# Minibinder replacements against a Sphingobacterium cyclic nucleotide-binding domain-containing protein

Target sequence: MFNQLFENLFPLPEAARSKLFAHFEQVEFKRGDYVIKEGDYSSNLFVIESGLIRQYGWSKKGEFTQWIGTANHFVTDLASFIFDVPSKWNFQCISDCRMYCLSKSDYQKMESEVVEWNKFEKAFLAKCFGAMEQRISDFICLTAEERYQQYFEQYKSLFYQIPLQYIASVLGMSPETLSRIRAKMSS

Starting binder: SEEDEEWYVITREIIEPIVRKYAKLRPGVDPDETTQEIMDFLEDRGQTGKAGFLSYLSSLANQ

A model of the two together, with the target as the first chain:
């Protein structure tokens, strides 16, 4: 159950993973609830067990959706979590959600108690830089239709539970453009 | 702020080599213009200062 998920998210030795798992607590949110709200200090790290969560923020052009999260995804505003600054992001449940929650104080205990923790954090950051490289590559090398297809394959059945305007915002296209692409692929 | 301006430069220095790597694969892509386009996108969303870039970077962790 959560142990399989935990192995993939936290590639740590078994003893360290078991210790980490013991610090996570199950929490539930209803659709519309904010897991993290802009302007608040983020004191928790979450892992989604089930449901859909929208990460969104504000630009000069208005609200934009950065990411839609689902099962097996982390939820935190890392800058707020690490630097003790107000969060720049909203993470709002767009369905009922079940999550695992790790407090900042328990995270700090893991840093001091688990010798492998720094190696894990380095691997996590390397993954983030790899994802950034992939996103830049996709921006340069893929068409809007190709980016849509990648996103659809990632979410499959969950894709149709996400409002079209949020997907369009994630993909950097208008809802009208996305609607046309989706119609073509459904014909 | 002065720290945010310094981090804008650092962010650009991280992004520019990546753009140059992939621009070589696509005829007609100007790496300087593409780098600036990406920096403008990130800056508009507050993702180029110290905290902003870290928040951006971490938002990619699940992708």
């Amino acid at each position: 159950m959560f142990n399989q998920l935990f192995e993939n998210l936290f590639p740590l030795p078994e003893a360290a993973r078991s210790k980490l798992f013991a610090h996570f607590e199950q929490v539930e949110f209803k659709r519309g609830d904010y897991v993290i709200k802009e302007g608040d200090y983020s004191s928790n790290l979450f892992v989604i067990e089930s449901g859909l969560i929208r990460q969104y923020g504000w630009s000069k052009k208005g609200e934009f959706t950065q990411w839609i999260g689902t099962a097996n995804h982390f939820v935190t505003d890392l800058a707020s979590f690490i630097f003790d600054v107000p969060s720049k992001w909203n993470f709002q449940c767009i369905s009922d959600c079940r999550m695992y929650c790790l407090s900042k104080s328990d995270y700090q205990k893991m840093e001091s108690e688990v010798v492998e923790w720094n190696k894990f954090e380095k691997a996590f950051l390397a993954k983030c830089f790899g994802a950034m490289e992939q996103r830049i590559s996709d921006f340069i090398c893929l068409t809007a239709e190709e980016r849509y297809q990648q996103y659809f394959e990632q979410y499959k059945s969950l894709f149709y539970q996400i409002p079209l305007q949020y997907i369009a915002s994630v993909l950097g296209m208008s809802p009208e453009t996305l609607s046309r692409i989706r119609a073509k692929m459904s014909s | 702020s002065e720290e945010d301006e310094e981090w804008y430069v650092i962010t650009r220095e991280i992004i520019e080599p990546i753009v140059r790597k992939y621009a070589k694969l696509r005829p007609g892509v100007d790496p300087d213009e593409t780098t600036q386009e990406i920096m403008d996108f990130l800056e508009d969303r507050g993702q180029t200062g110290k905290a902003g870039f870290l928040s951006y970077l971490s938002s990619l962790a699940n992708q």

All structures and binding outcomes described here are computed, and none has been measured.

## Round 1

R26E, F53L, L54M and L57I are together predicted to be severely damaging to the starting binder. The variant has no reliably modelled pose. The original F53, L54 and L57 cover hydrophobic target residues, including L78, F83, F129 and M132, so the fit may depend on shape as well as nonpolar character.

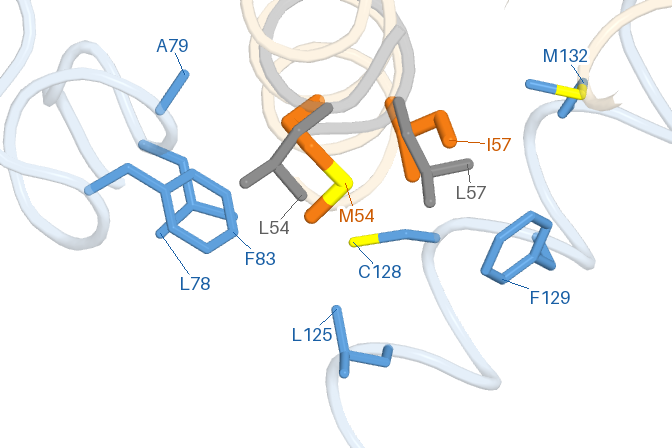
L57I and L54M near target L78, F83, F129 and M132, with old side chains gray, new ones orange and target residues blue. Here and below, any dashes link polar atoms that lie close in one sampled model; the description keeps to bonds found in a majority of the models.

## Round 2

Y22I, R26K, G46S and L54K are also predicted to be severely damaging. No dependable pose emerges. Isoleucine cannot reproduce Y22's hydrogen bond to target E133, and lysine brings charge to the site lined by target L78, A79 and F83. Either could contribute.

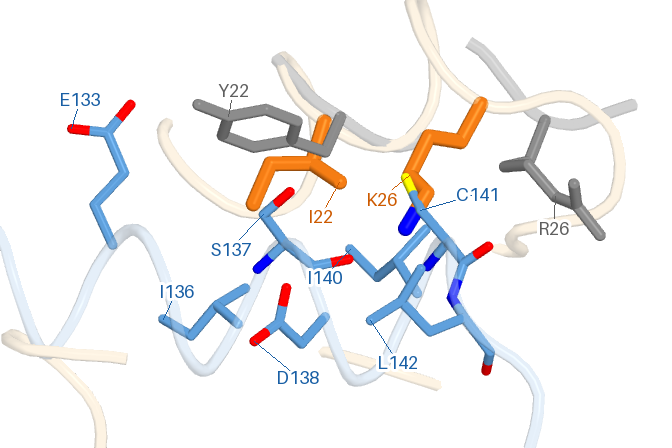
Y22I and R26K laid onto the earlier pose, near target E133, S137, I140 and C141.

## Round 3

R26K with S58G is predicted to be advantageous, and this variant becomes the running best. In the binder's first loop, K26 rests against target I140, which arginine only grazed. G58 largely gives up serine's contact with target L78, possibly relieving a polar group beside a nonpolar surface.

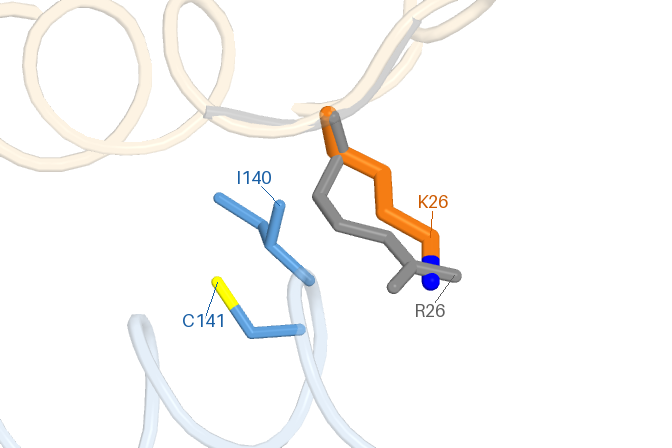
R26K beside target I140 and C141.

## Round 4

The combination W7M, I15V, K24P and P27S is predicted to be damaging. V15 touches target I136 as isoleucine did, and the other replaced positions have no persistent target contact before or after. The contacts leave the decline unexplained.

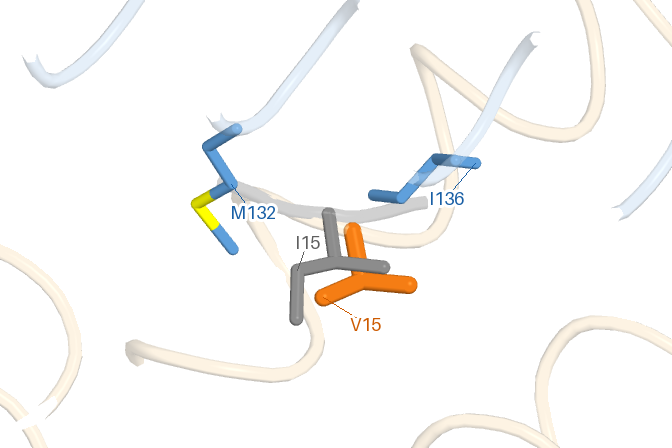
I15V beside target M132 and I136.

## Round 5

K24P and F41E are predicted to be advantageous, and both enter the running best. P24 stays off the interface. In binder helix 2, E41 brushes target K61, where phenylalanine made no lasting contact. A favorable charge pairing is plausible, although no salt bridge appears.

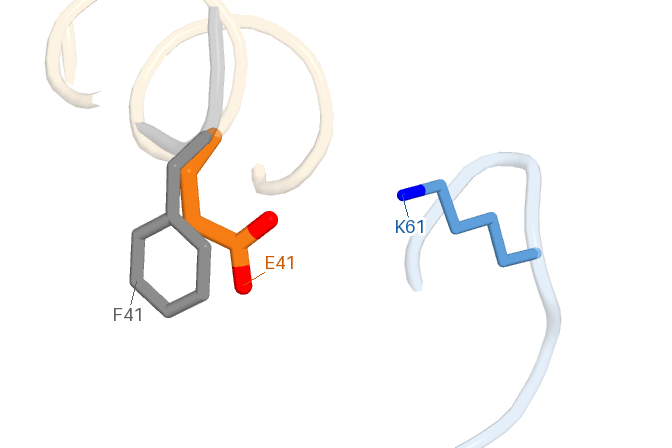
F41E near target K61.

## Round 6

T11V, I15V, E43D and L54T make a set that is predicted to be advantageous, and all are carried forward. The smaller T54, in binder helix 3, keeps leucine's contacts with target L78, A79 and F83 while releasing I82. V15 still meets target I136, D43 grazes target K60, and V11 remains off the interface.

New backbone hydrogen bonds link binder D44 to target K60 and binder S55 to target W89. Threonine may let the helix settle better, but its contribution is not isolated.

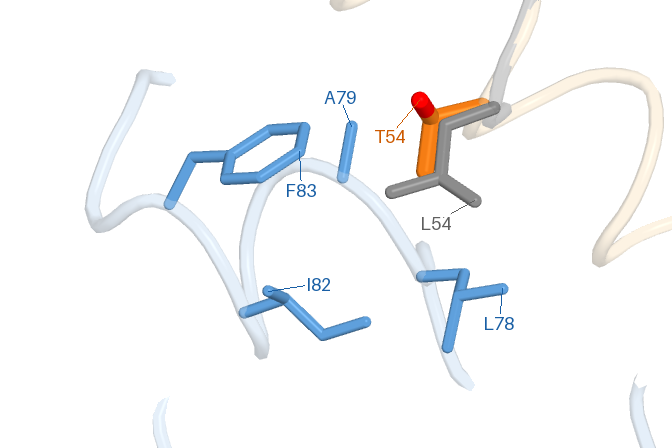
L54T among target L78, A79, I82 and F83.

## Round 7

Introducing A61V and Q63F is predicted to be damaging. V61 adds target K127 and C128 to alanine's contact with F124. The terminal F63 lies against target L9, F74, F124 and K127, whereas glutamine hardly engaged the target. The added contact brings no benefit, perhaps because this end has little room for bulk.

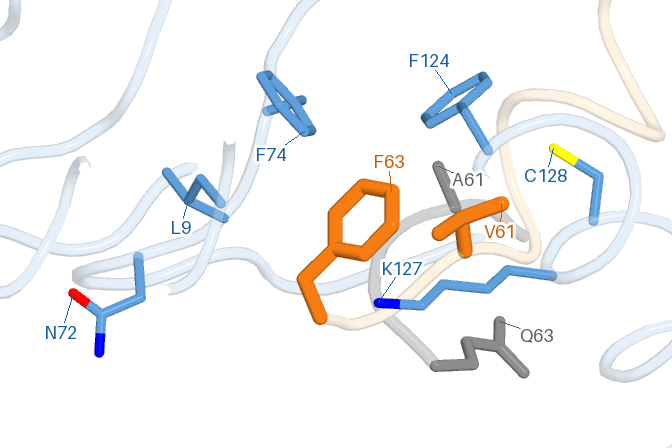
Q63F and A61V near target L9, F74, F124 and K127, with the old binder laid onto the new pose.

## Round 8

E2D, K26R, R45H and T54L are jointly predicted to be damaging. R26 gains a hydrogen bond to the backbone of target I140, H45 and L54 keep their predecessors' packing partners, and D2 stays clear of the target. Both backbone hydrogen bonds gained in round 6 disappear, which may explain the decline.

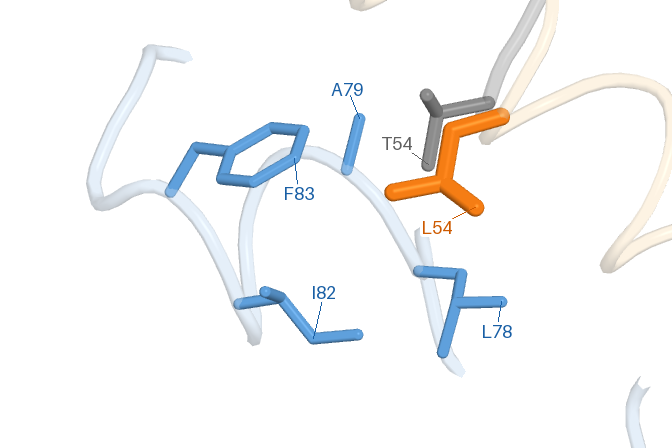
T54L among target L78, A79, I82 and F83.

## Round 9

The pair K21Y and T54D is predicted to be strongly damaging. Tyrosine forfeits K21's salt bridge with target E133 and finds no other partner. Aspartate withdraws from target L78 and F83 and only skims A79, consistent with a charge being poorly suited to this hydrophobic patch.

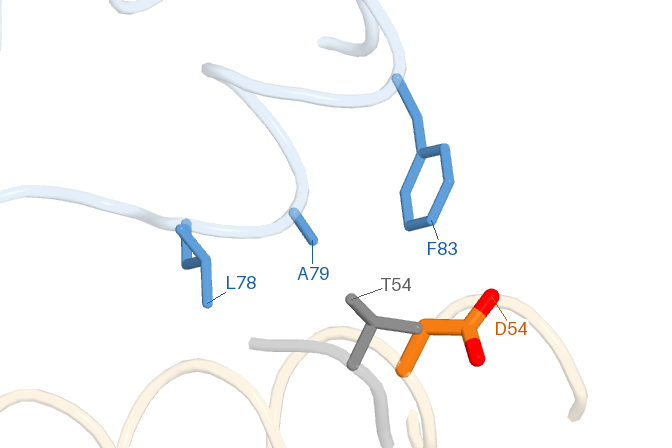
T54D near target L78, A79 and F83.

## Round 10

I18V with L57M is predicted to be damaging. The contacts at both positions persist: V18 with target E133 and I136, and M57 with target C128 and F129. However, binder F53 leaves target F129 and binder S55 loses its bond to target W89, suggesting a subtly poorer fit.

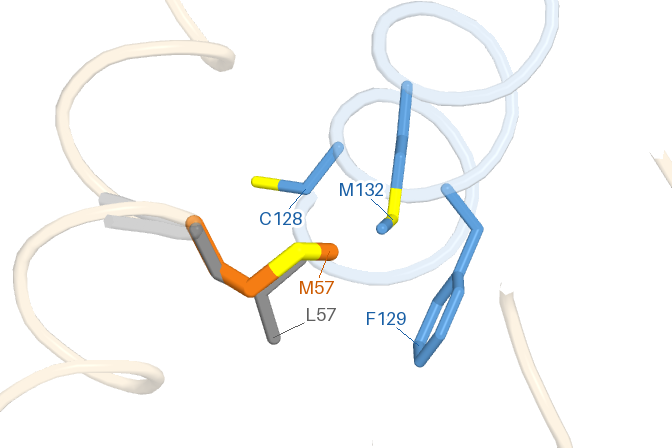
L57M beside target C128, F129 and M132.

## Round 11

Together, K50P and S59V are predicted to be damaging. Proline loses the contact that K50 made with target F83. Valine reaches target W67, but lacks the hydroxyl with which binder S59 bonded to target Q66. The backbone bonds to target K60 and W89 also go.

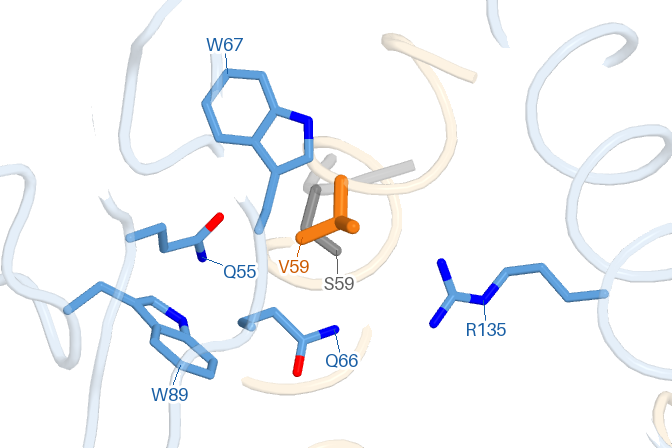
S59V near target Q66, W67 and W89.

## Round 12

P24K, R45H, Q47Y and T54L are predicted to be highly damaging as a group. K24 makes no lasting contact, and L54 keeps threonine's partners. H45 gains a backbone hydrogen bond to target K88, while Y47 turns glutamine's glancing contacts into packing on target F64 and W89 and a hydrogen bond to Q66. Binder S55 again loses its bond to target W89, but the contacts hardly account for so large a decline.

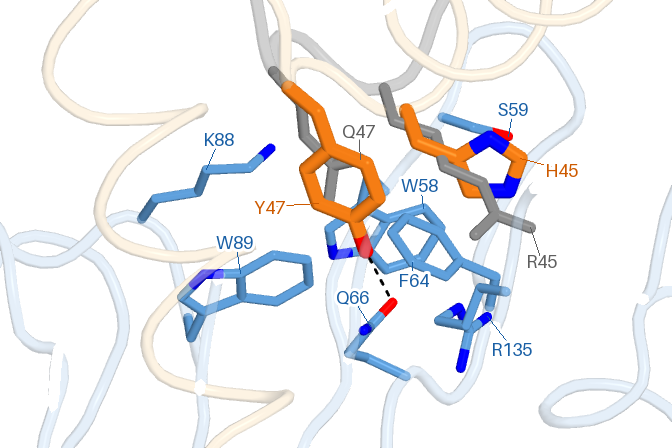
R45H and Q47Y near target F64, Q66, K88 and W89.

## Round 13

The replacements V19A, R45F, A51G and T54S are predicted to be severely damaging. The binder cannot be placed with confidence. Alanine and serine shorten side chains that met target I140 and the L78 patch, phenylalanine replaces the arginine lying on target F64, and glycine may loosen binder helix 3.

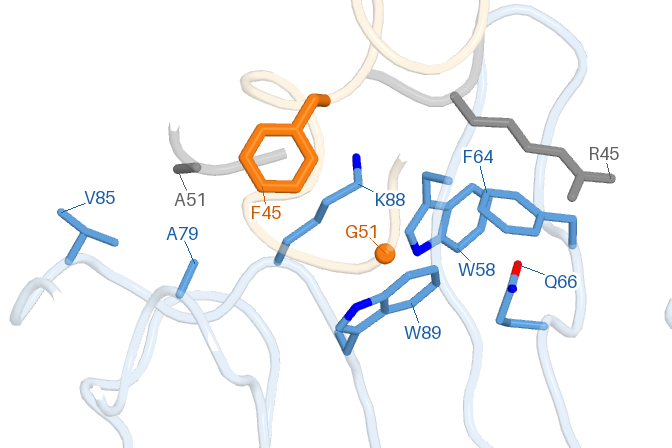
R45F and A51G laid onto the earlier pose, near target F64, A79, V85 and W89.

## Round 14

K21R, Y22S, K50R and A61T are collectively predicted to be strongly damaging. The arginines preserve the salt bridge to target E133 and the contact with F83, and T61 adds target C128. S22 still touches target S137 and I140 but loses tyrosine's hydrogen bond and packing with E133, making it the likeliest cause.

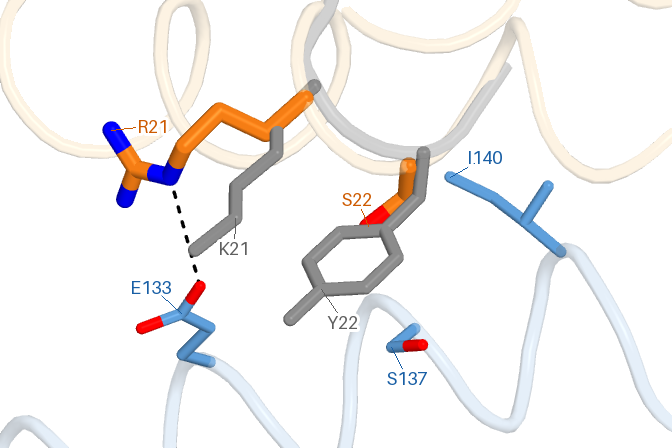
Y22S and K21R near target E133, S137 and I140.

## Round 15

Combining K26R with R45I is predicted to be damaging. R26 again bonds to the backbone of target I140. I45 keeps arginine's contacts with target S59 and F64 and removes a positive charge near target R135. These apparent gains may be outweighed by losing the backbone bonds to target K60 and W89.

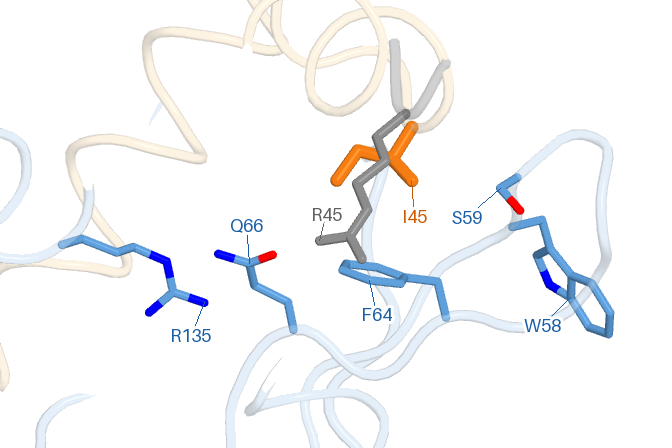
R45I near target S59, F64 and R135.

## Round 16

V15F, I18A, I38T and R45K are predicted to be highly damaging. F15 reaches target M132 as well as I136, and K45 retains target S59 and F64. A18, however, loses target E133, while T38 leaves target I136 and scarcely meets F139. Thinner hydrophobic coverage of this target helix probably contributes.

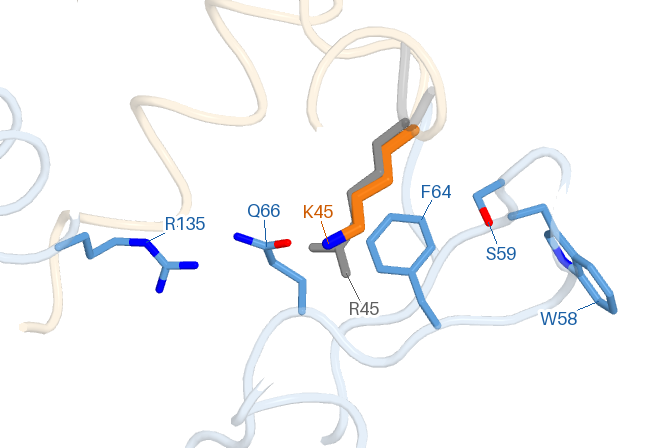
R45K near target S59, F64 and R135.

## Overall best design

The round 6 design is the overall best, with a confidently modelled interface and predicted binding far better than the starting binder's. It carries T11V, I15V, K24P, R26K, F41E, E43D, L54T and S58G.

Final binder: SEEDEEWYVIVREIVEPIVRKYAPLKPGVDPDETTQEIMDELDDRGQTGKAGFTSYLGSLANQ

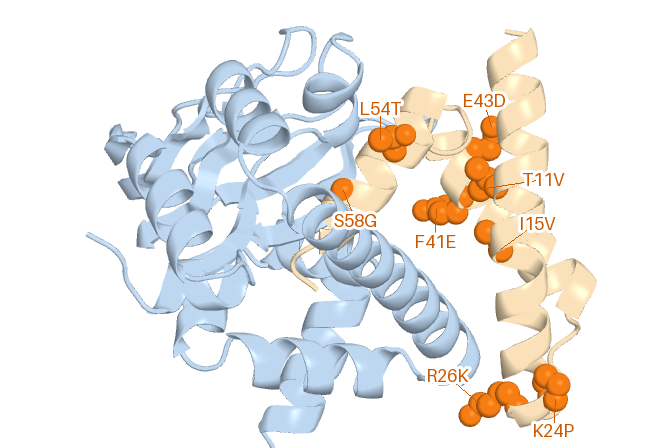
The final complex, with the target pale blue, the binder pale orange and side chains that differ from the start as orange spheres.

## What the predictions favor

The predictions favor nonpolar coverage of the target helix spanning F124 to I140. Binder V15, I18, V19 and I38 cover target I136, F139 and I140, while binder F53, L57, L60 and A61 cover the stretch from F124 to M132. At binder position 54, threonine is preferred against target L78, A79 and F83.

Polar anchors complete the modelled interface. A positive side chain at binder position 21 and tyrosine at 22 engage target E133, and binder S55 and S59 bond to target D77 and Q66. Binder N62 bonds to the backbone of target F74. The backbone bonds from binder D44 and S55 to target K60 and W89 are worth preserving, since later variants that lose either fare worse. Every variant replacing binder R45 also declines, despite that residue's proximity to target R135.

The predictions argue against charge at binder position 54, smaller side chains at 18, 19, 22 and 38, and added bulk at 61 and 63. Because replacements always come in groups, these preferences for single positions remain inferences.